Designing a helical minibinder against TsaE

The site considered here, on the tRNA threonylcarbamoyladenosine biosynthesis protein TsaE from Puniceibacterium, poses a problem of mixed chemistry. Nonpolar side chains lie among acidic and basic ones, beside strand and loop backbone able to form hydrogen bonds. A binder must cover the oily parts while compensating any polar groups it takes away from water. All structures and binding outcomes here are computed predictions rather than experimental measurements.

Target sequence: MAQGHECAADREDGSLSVACKTLAETAILAEVIAEVLTPGDVILLDGALAAGKTTFVTLMCQALGCEDQPSSPTYAISNIYTCPGFEVFHIDAYRLSGVREFYNLGIEEFFPEAVALIEWGERVREAFPDHLQTSITFQDPESEARVYTFNAEGSRWETGITDLARRLSKKGLTK

Starting binder, 64 residues: SPERAQAEVAEWVEREAAKMKTLEQANALYKDTVRAIIRQGRDPLVYIPIVKRIVDEAKRRLAQ

Computed backbone of the complex, before any changes:
């Protein structure tokens, strides 16, 4: 009997954790997130090298129905994908020295009408007071299993995380 | 050379910005040009500030 478990969630910070043992489970998680994304939304993605940040972006873009095949924007800093109803800015902040250099780019002018998915997002976190923080860690160093930990920053995602947890529970992913 | 490529982009944006008659057109030029820079694989740290400076100047003229 589900006693309202968002069992992996840390409620003190609005945290939600999801373990995905397979790529198929990661794809379901990405689909659930894509269902709630709207223009203006920002997701920051952080995790070790090869943790799967770009793979997760690819799965979200596929679930959104984007026309493009996502690829890592580390060298280009940003890629743009055309999706039904809006564009996705896929950004890798690795080359940015911080929020000041990001502001000099001025690309945040697109974001009210777009979705921003930002790898290495901690480097530019101050630019986005309202975002979904996503941390990707290995469950086991030699396993494909990943743990996705979501934290709300700002009012958009405080209720958004609750909605995500409910949707994920229906899919059996919260444990 | 990198300097020549940057100058060519600046000259093109200056010509296009001079044609803009409204702030909405200038904003659209900015966004379209930035999309092109990104899709062409040009370094955004180098090229976007160039475009922004030119378009911002045009927007200031149009707001007067």
């Amino acid at each position: 009997m589900a006693q309202g478990h968002e069992c992996a969630a840390d409620r003190e910070d609005g945290s939600l954790s999801v373990a995905c043992k397979t790529l198929a489970e990661t794809a379901i998680l990405a689909e659930v997130i894509a269902e709630v994304l709207t223009p203006g939304d920002v997701i920051l993605l952080d995790g070790a090298l090869a943790a799967g940040k770009t793979t997760f972006v690819t799965l979200m873009c596929q679930a959104l129905g984007c026309e493009d095949q996502p690829s890592s924007p580390t060298y280009a800093i940003s890629n743009i994908y055309t999706c039904p109803g809006f564009e996705v800015f896929h950004i890798d902040a690795y080359r940015l020295s911080g929020v000041r250099e990001f502001y000099n780019l001025g690309i945040e002018e697109f974001f009210p009408e777009a979705v921003a998915l930002i790898e290495w997002g901690e480097r530019v976190r101050e630019a986005f007071p309202d975002h979904l923080q996503t941390s990707i860690t290995f469950q086991d160093p030699e396993s494909e299993a990943r743990v996705y930990t979501f934290n709300a920053e700002g009012s958009r995602w405080e209720t958004g995380i609750t909605d995500l947890a409910r949707r994920l529970s229906k899919k059996g992913l919260t444990k | 050379s990198p300097e020549r490529a940057q100058a060519e982009v600046a000259e093109w944006v200056e010509r296009e910005a001079a044609k803009m008659k409204t702030l909405e057109q200038a904003n659209a030029l900015y966004k379209d040009t930035v999309r092109a820079i990104i899709r062409q694989g040009r370094d955004p740290l180098v090229y976007i500030p160039i475009v922004k400076r030119i378009v911002d100047e045009a927007k200031r003229r149009l707001a007067q």

In the starting model, the binder's second helix lies against the target's S78 to I80, T82, E87 and F110. Its third helix meets the target's I77, L96, E101, L105 and E109, and the connecting loop reaches the target's R95. Each round tests a binder mutation on the working design, meaning the best design so far.

Round 1. There is reason to expect that K31L makes binding to the target weaker. The binder's K31, in the second helix, rests against the target's F110, and with leucine the complex can no longer be modelled reliably. Leucine might seem a natural partner for phenylalanine, but this acid-flanked patch may prefer a long side chain with a positive tip. K31 stays.

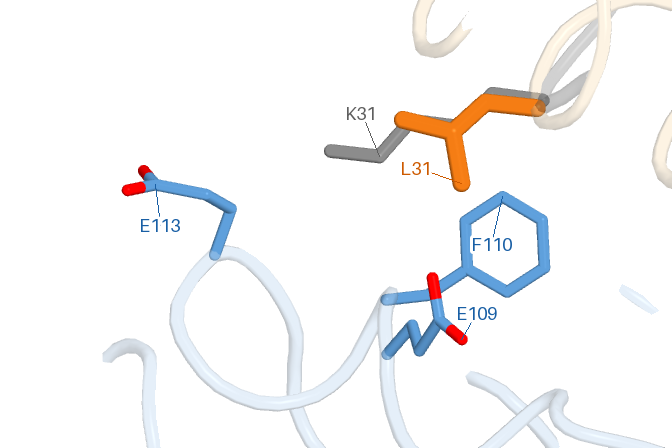
K31L beside the target's E109, F110 and E113, with the old side chain gray, the new one orange and target residues blue. The close-ups each come from a single predicted structure, whose polar contacts are dashed; only those that persist from model to model count as bonds in the text.

Round 2. The mutation K52M is expected to leave the strength of the complex about unchanged. Lysine at this third-helix position forms a salt bridge with the target's E109, whereas methionine only grazes target residues Y103 to G106. The bridge therefore seems dispensable when a side chain of similar length takes its place. With nothing gained, the working design keeps K52.

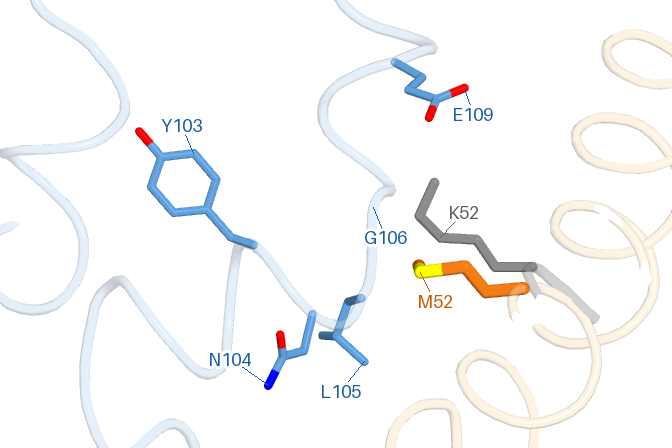
K52M near the target's Y103 to G106 and E109.

Round 3. If R39I is introduced, the predicted result is a large impairment of binding. From the second helix, R39 hydrogen-bonds to the target's T82 and pairs with its E87. Short, nonpolar isoleucine can do neither, which probably explains why no dependable bound arrangement emerges. The mutation is discarded.

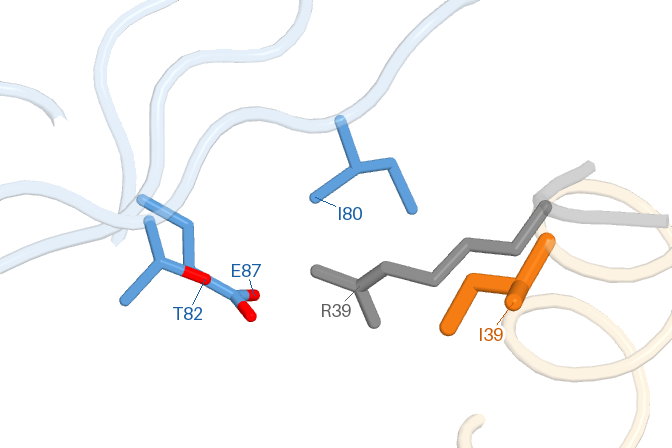
R39I opposite the target's I80, T82 and E87.

Round 4. With L45R, the binder's modelled hold on the target tightens. L45, early in the third helix, lies against the target's I77, L96, E101 and L105. Arginine keeps the contact with L105 but brings its charge near the target's R95, so the contacts do not readily explain the gain. The nearby acid E101 may offset the repulsion. L45R enters the working design.

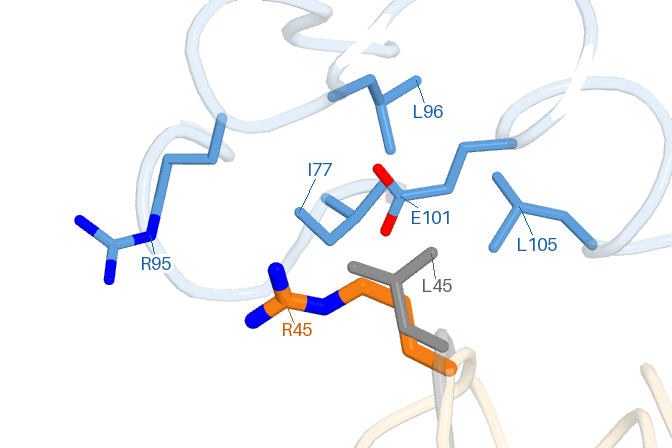
L45R among the target's I77, R95, L96, E101 and L105.

Round 5. Predicted binding with I38N improves. Isoleucine, in the second helix, leans on the target strand from S78 to I80. Asparagine instead touches the target's A76 and hydrogen-bonds to N79 and the backbone of S78, suggesting that this stretch favors a polar partner. The binder also shifts: its N27 and Y30 reach the target's F110, Y30 meets I107 and gives up its backbone bond to G106, and both Y30 and K31 leave E109. The gain may owe something to this rearrangement. I38N is carried forward.

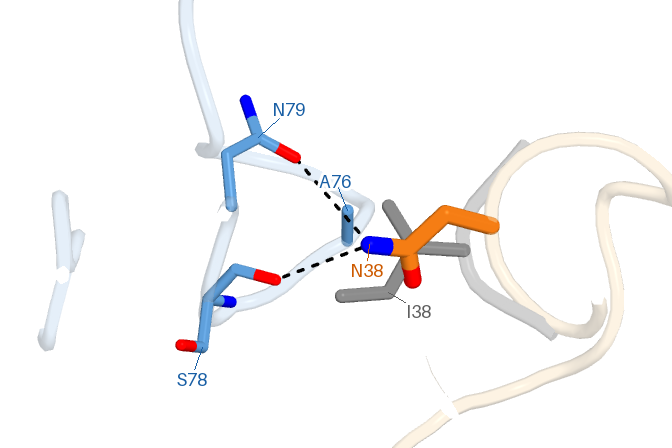
I38N by the target's A76, S78 and N79, with the old binder laid onto the new pose.

Round 6. Under D56E, computed binding is severely impaired. D56, in the third helix, sits near the target's E109, another negative charge, and glutamate preserves that pairing. Elsewhere, the binder's K31 loses the target's F110, and its R45 loses L96. The longer acid may sharpen the repulsion and unsettle the wider interface. D56 is retained.

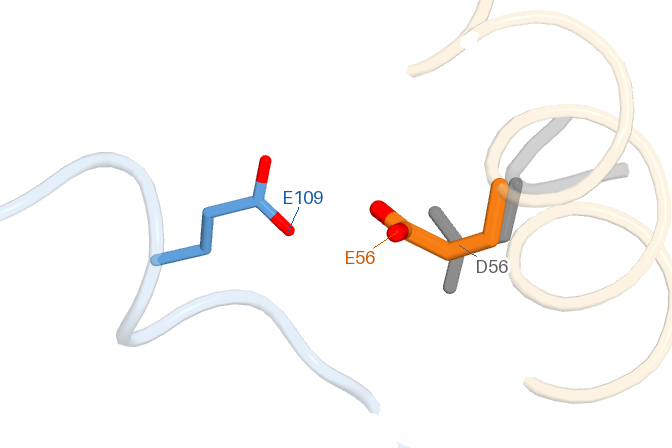
D56E next to the target's E109.

Round 7. There is reason to expect that D56N weakens binding. Asparagine removes the negative charge and makes only marginal contact with the target's E109. Relieving a repulsion would ordinarily help, so the interface contacts do not account for this result. Aspartate, which fares better than either replacement, remains.

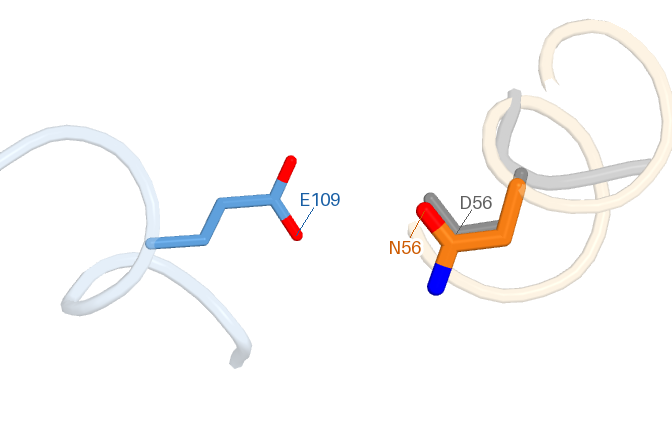
D56N next to the target's E109.

Round 8. The mutation P49T is expected to weaken the complex greatly. Proline, in the third helix, fits against the target's N104 and L105, which threonine scarcely reaches. The binder's Y30 also loses the target's I107, while its R45 exchanges close packing with E101 for a salt bridge. The rigid proline ring may both fill this spot and shape the helix for its neighbors. P49 is kept.

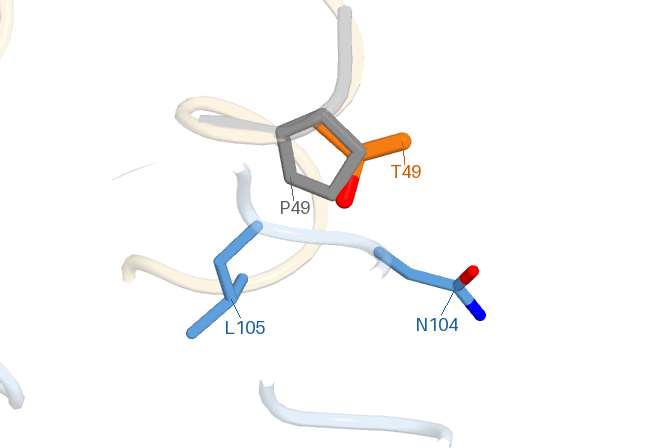
P49T facing the target's N104 and L105.

Round 9. If K59I is introduced, binding is predicted to suffer. K59, late in the third helix, forms a salt bridge with the target's E109, while isoleucine finds no lasting partner on the target. The position appears to need reach and positive charge, so the lysine stays.

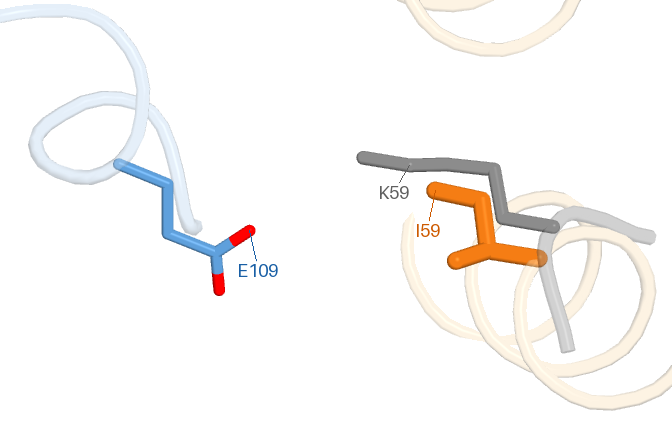
K59I near the target's E109.

Round 10. With K52A, the modelled hold on the target loosens sharply. In the current pose, the binder's K52 lies against the target's G106 as well as pairing with E109, and the alanine variant yields no trustworthy complex. Since methionine is tolerated in round 2, lost bulk is a likelier cause than lost charge alone, although that comparison predates the shift in pose. K52 is retained.

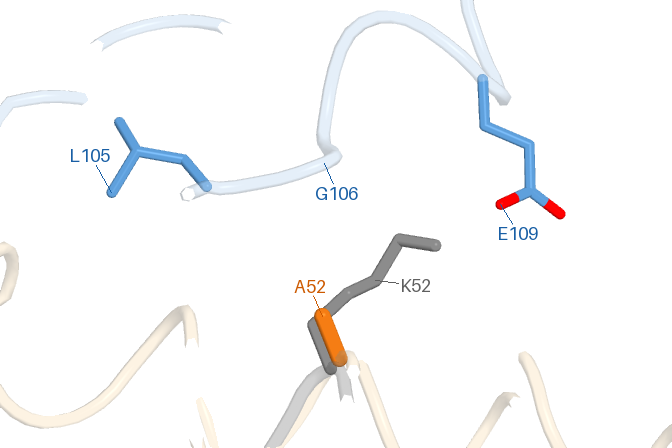
K52A near the target's L105, G106 and E109, with the variant laid onto the earlier design's pose.

Round 11. Computed binding with K31H worsens greatly. The binder's K31 now runs along the target's I80, E87 and F110 and forms a salt bridge with E87. With histidine, the binder's placement becomes uncertain. Like leucine, this shorter and mostly uncharged residue presumably cannot match lysine's combination of a flexible hydrocarbon stem and a charged end. The mutation is dropped.

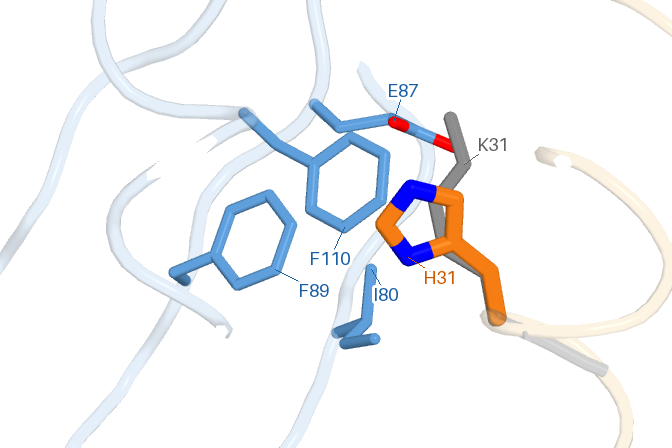
K31H by the target's I80, E87, F89 and F110, with the variant laid onto the earlier design's pose.

Round 12. Under R45N, predicted binding is strongly impaired. The binder's R45 at this stage contacts the target's L96 and E101 and hydrogen-bonds to the backbone of R95, despite their shared charge. Asparagine gives no credible bound model. It is probably too short to make that bond and too polar to replace the packing that arginine or leucine provides. R45 stays.

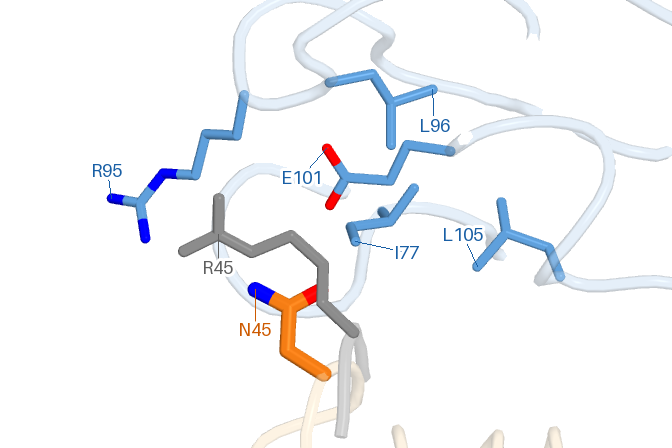
R45N among the target's I77, R95, L96, E101 and L105.

Round 13. There is reason to expect that Y30F makes binding stronger. In the second helix, Y30 sits against the target's I107 and F110 and hydrogen-bonds to the backbone of L105. Phenylalanine keeps the ring contacts without the hydroxyl, whose bond may not repay the cost of leaving water. Elsewhere, the binder's R45 gains a salt bridge with the target's E101, while its D43 loses the bridge to R95. Y30F joins the working design.

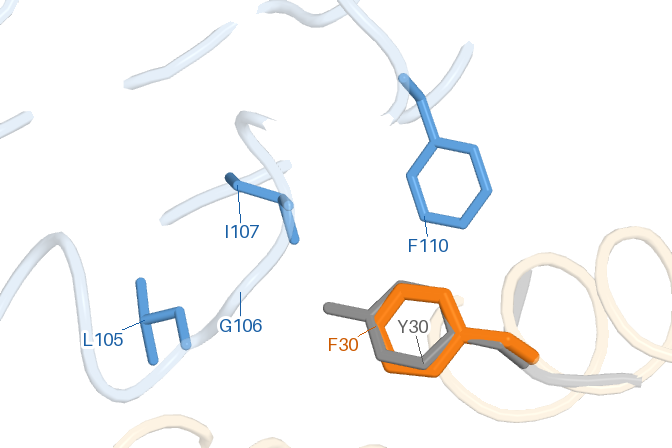
Y30F against the target's L105, G106, I107 and F110.

Round 14. The mutation D43E is expected to strengthen the complex. D43, in the binder's loop, now only brushes the target's Y75 and R95. Glutamate restores the salt bridge with R95, most likely because its extra methylene group spans the gap. D43E is adopted.

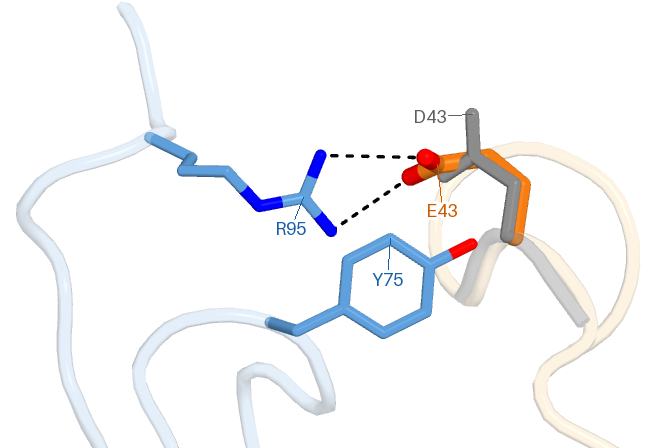
D43E near the target's Y75 and R95.

Round 15. If R45N is introduced into this updated design, the prediction is again a large loss of binding. The binder's R45 now lies against the target's I77, R95, L96 and E101, bonding to the R95 backbone and pairing with E101. Asparagine makes only faint contact with I77, L96, E101 and L105, which supports the inference that it lacks reach. Arginine is kept.

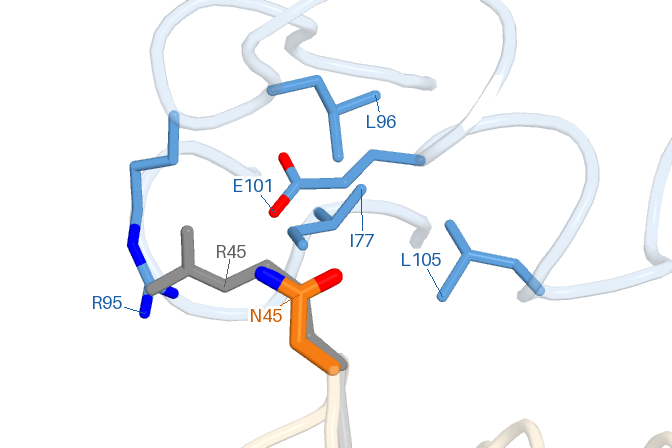
R45N in the updated design, among the target's I77, R95, L96, E101 and L105.

Round 16. With N38T, the modelled hold on the target loosens. Threonine still touches the target's A76 but loses asparagine's hydrogen bonds to N79 and the S78 backbone. Polarity alone thus seems insufficient, and the amide apparently offers a geometry that neither threonine nor isoleucine supplies. N38 remains.

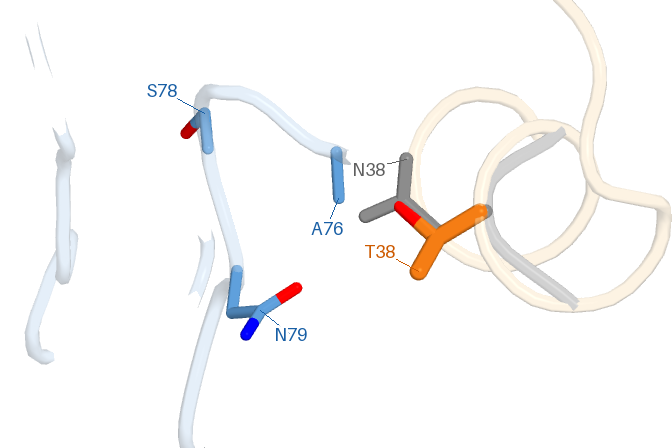
N38T by the target's A76, S78 and N79.

The best design overall is that of round 14, which carries Y30F, I38N, D43E and L45R. It is predicted to bind far better than the starting design, and its interface is modelled with confidence.

Final binder: SPERAQAEVAEWVEREAAKMKTLEQANALFKDTVRAINRQGREPRVYIPIVKRIVDEAKRRLAQ

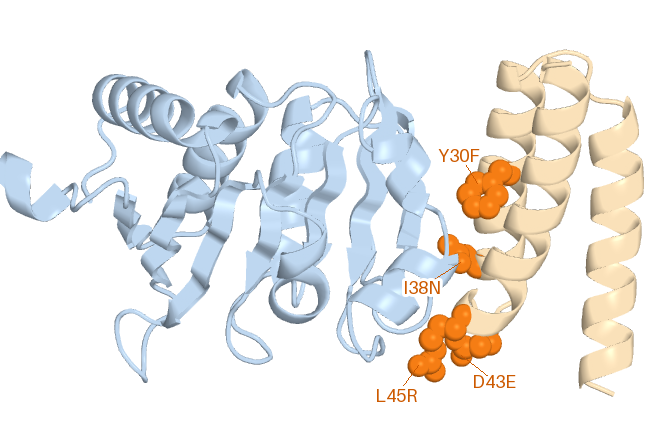
The final complex, with the target pale blue, the binder pale orange and side chains that differ from the start as orange spheres.

For this target, the predictions favor nonpolar contacts surrounded by polar groups of well-matched length. Binder position 30 is best served by a plain aromatic ring against the target's I107 and F110, and position 49 by proline beside N104 and L105. Position 38 favors an amide that bonds to the target's S78 and N79. At the loop end, the preferred pair is glutamate at 43, reaching the target's R95, and arginine at 45, spanning I77, L96 and E101.

The target's acids call for long basic partners: lysine at binder position 31 for E87, and lysines at 52 and 59 for E109, although length may matter more than charge at 52. Arginine at 39 is favored on the evidence of the starting pose, though it is not among the final contacts. The predictions argue against shortening these long side chains, against placing branched nonpolar residues at 31, 39 or 59, and against assuming that neighboring like charges must be removed, since D56 and R45 each fare better than the alternatives tried.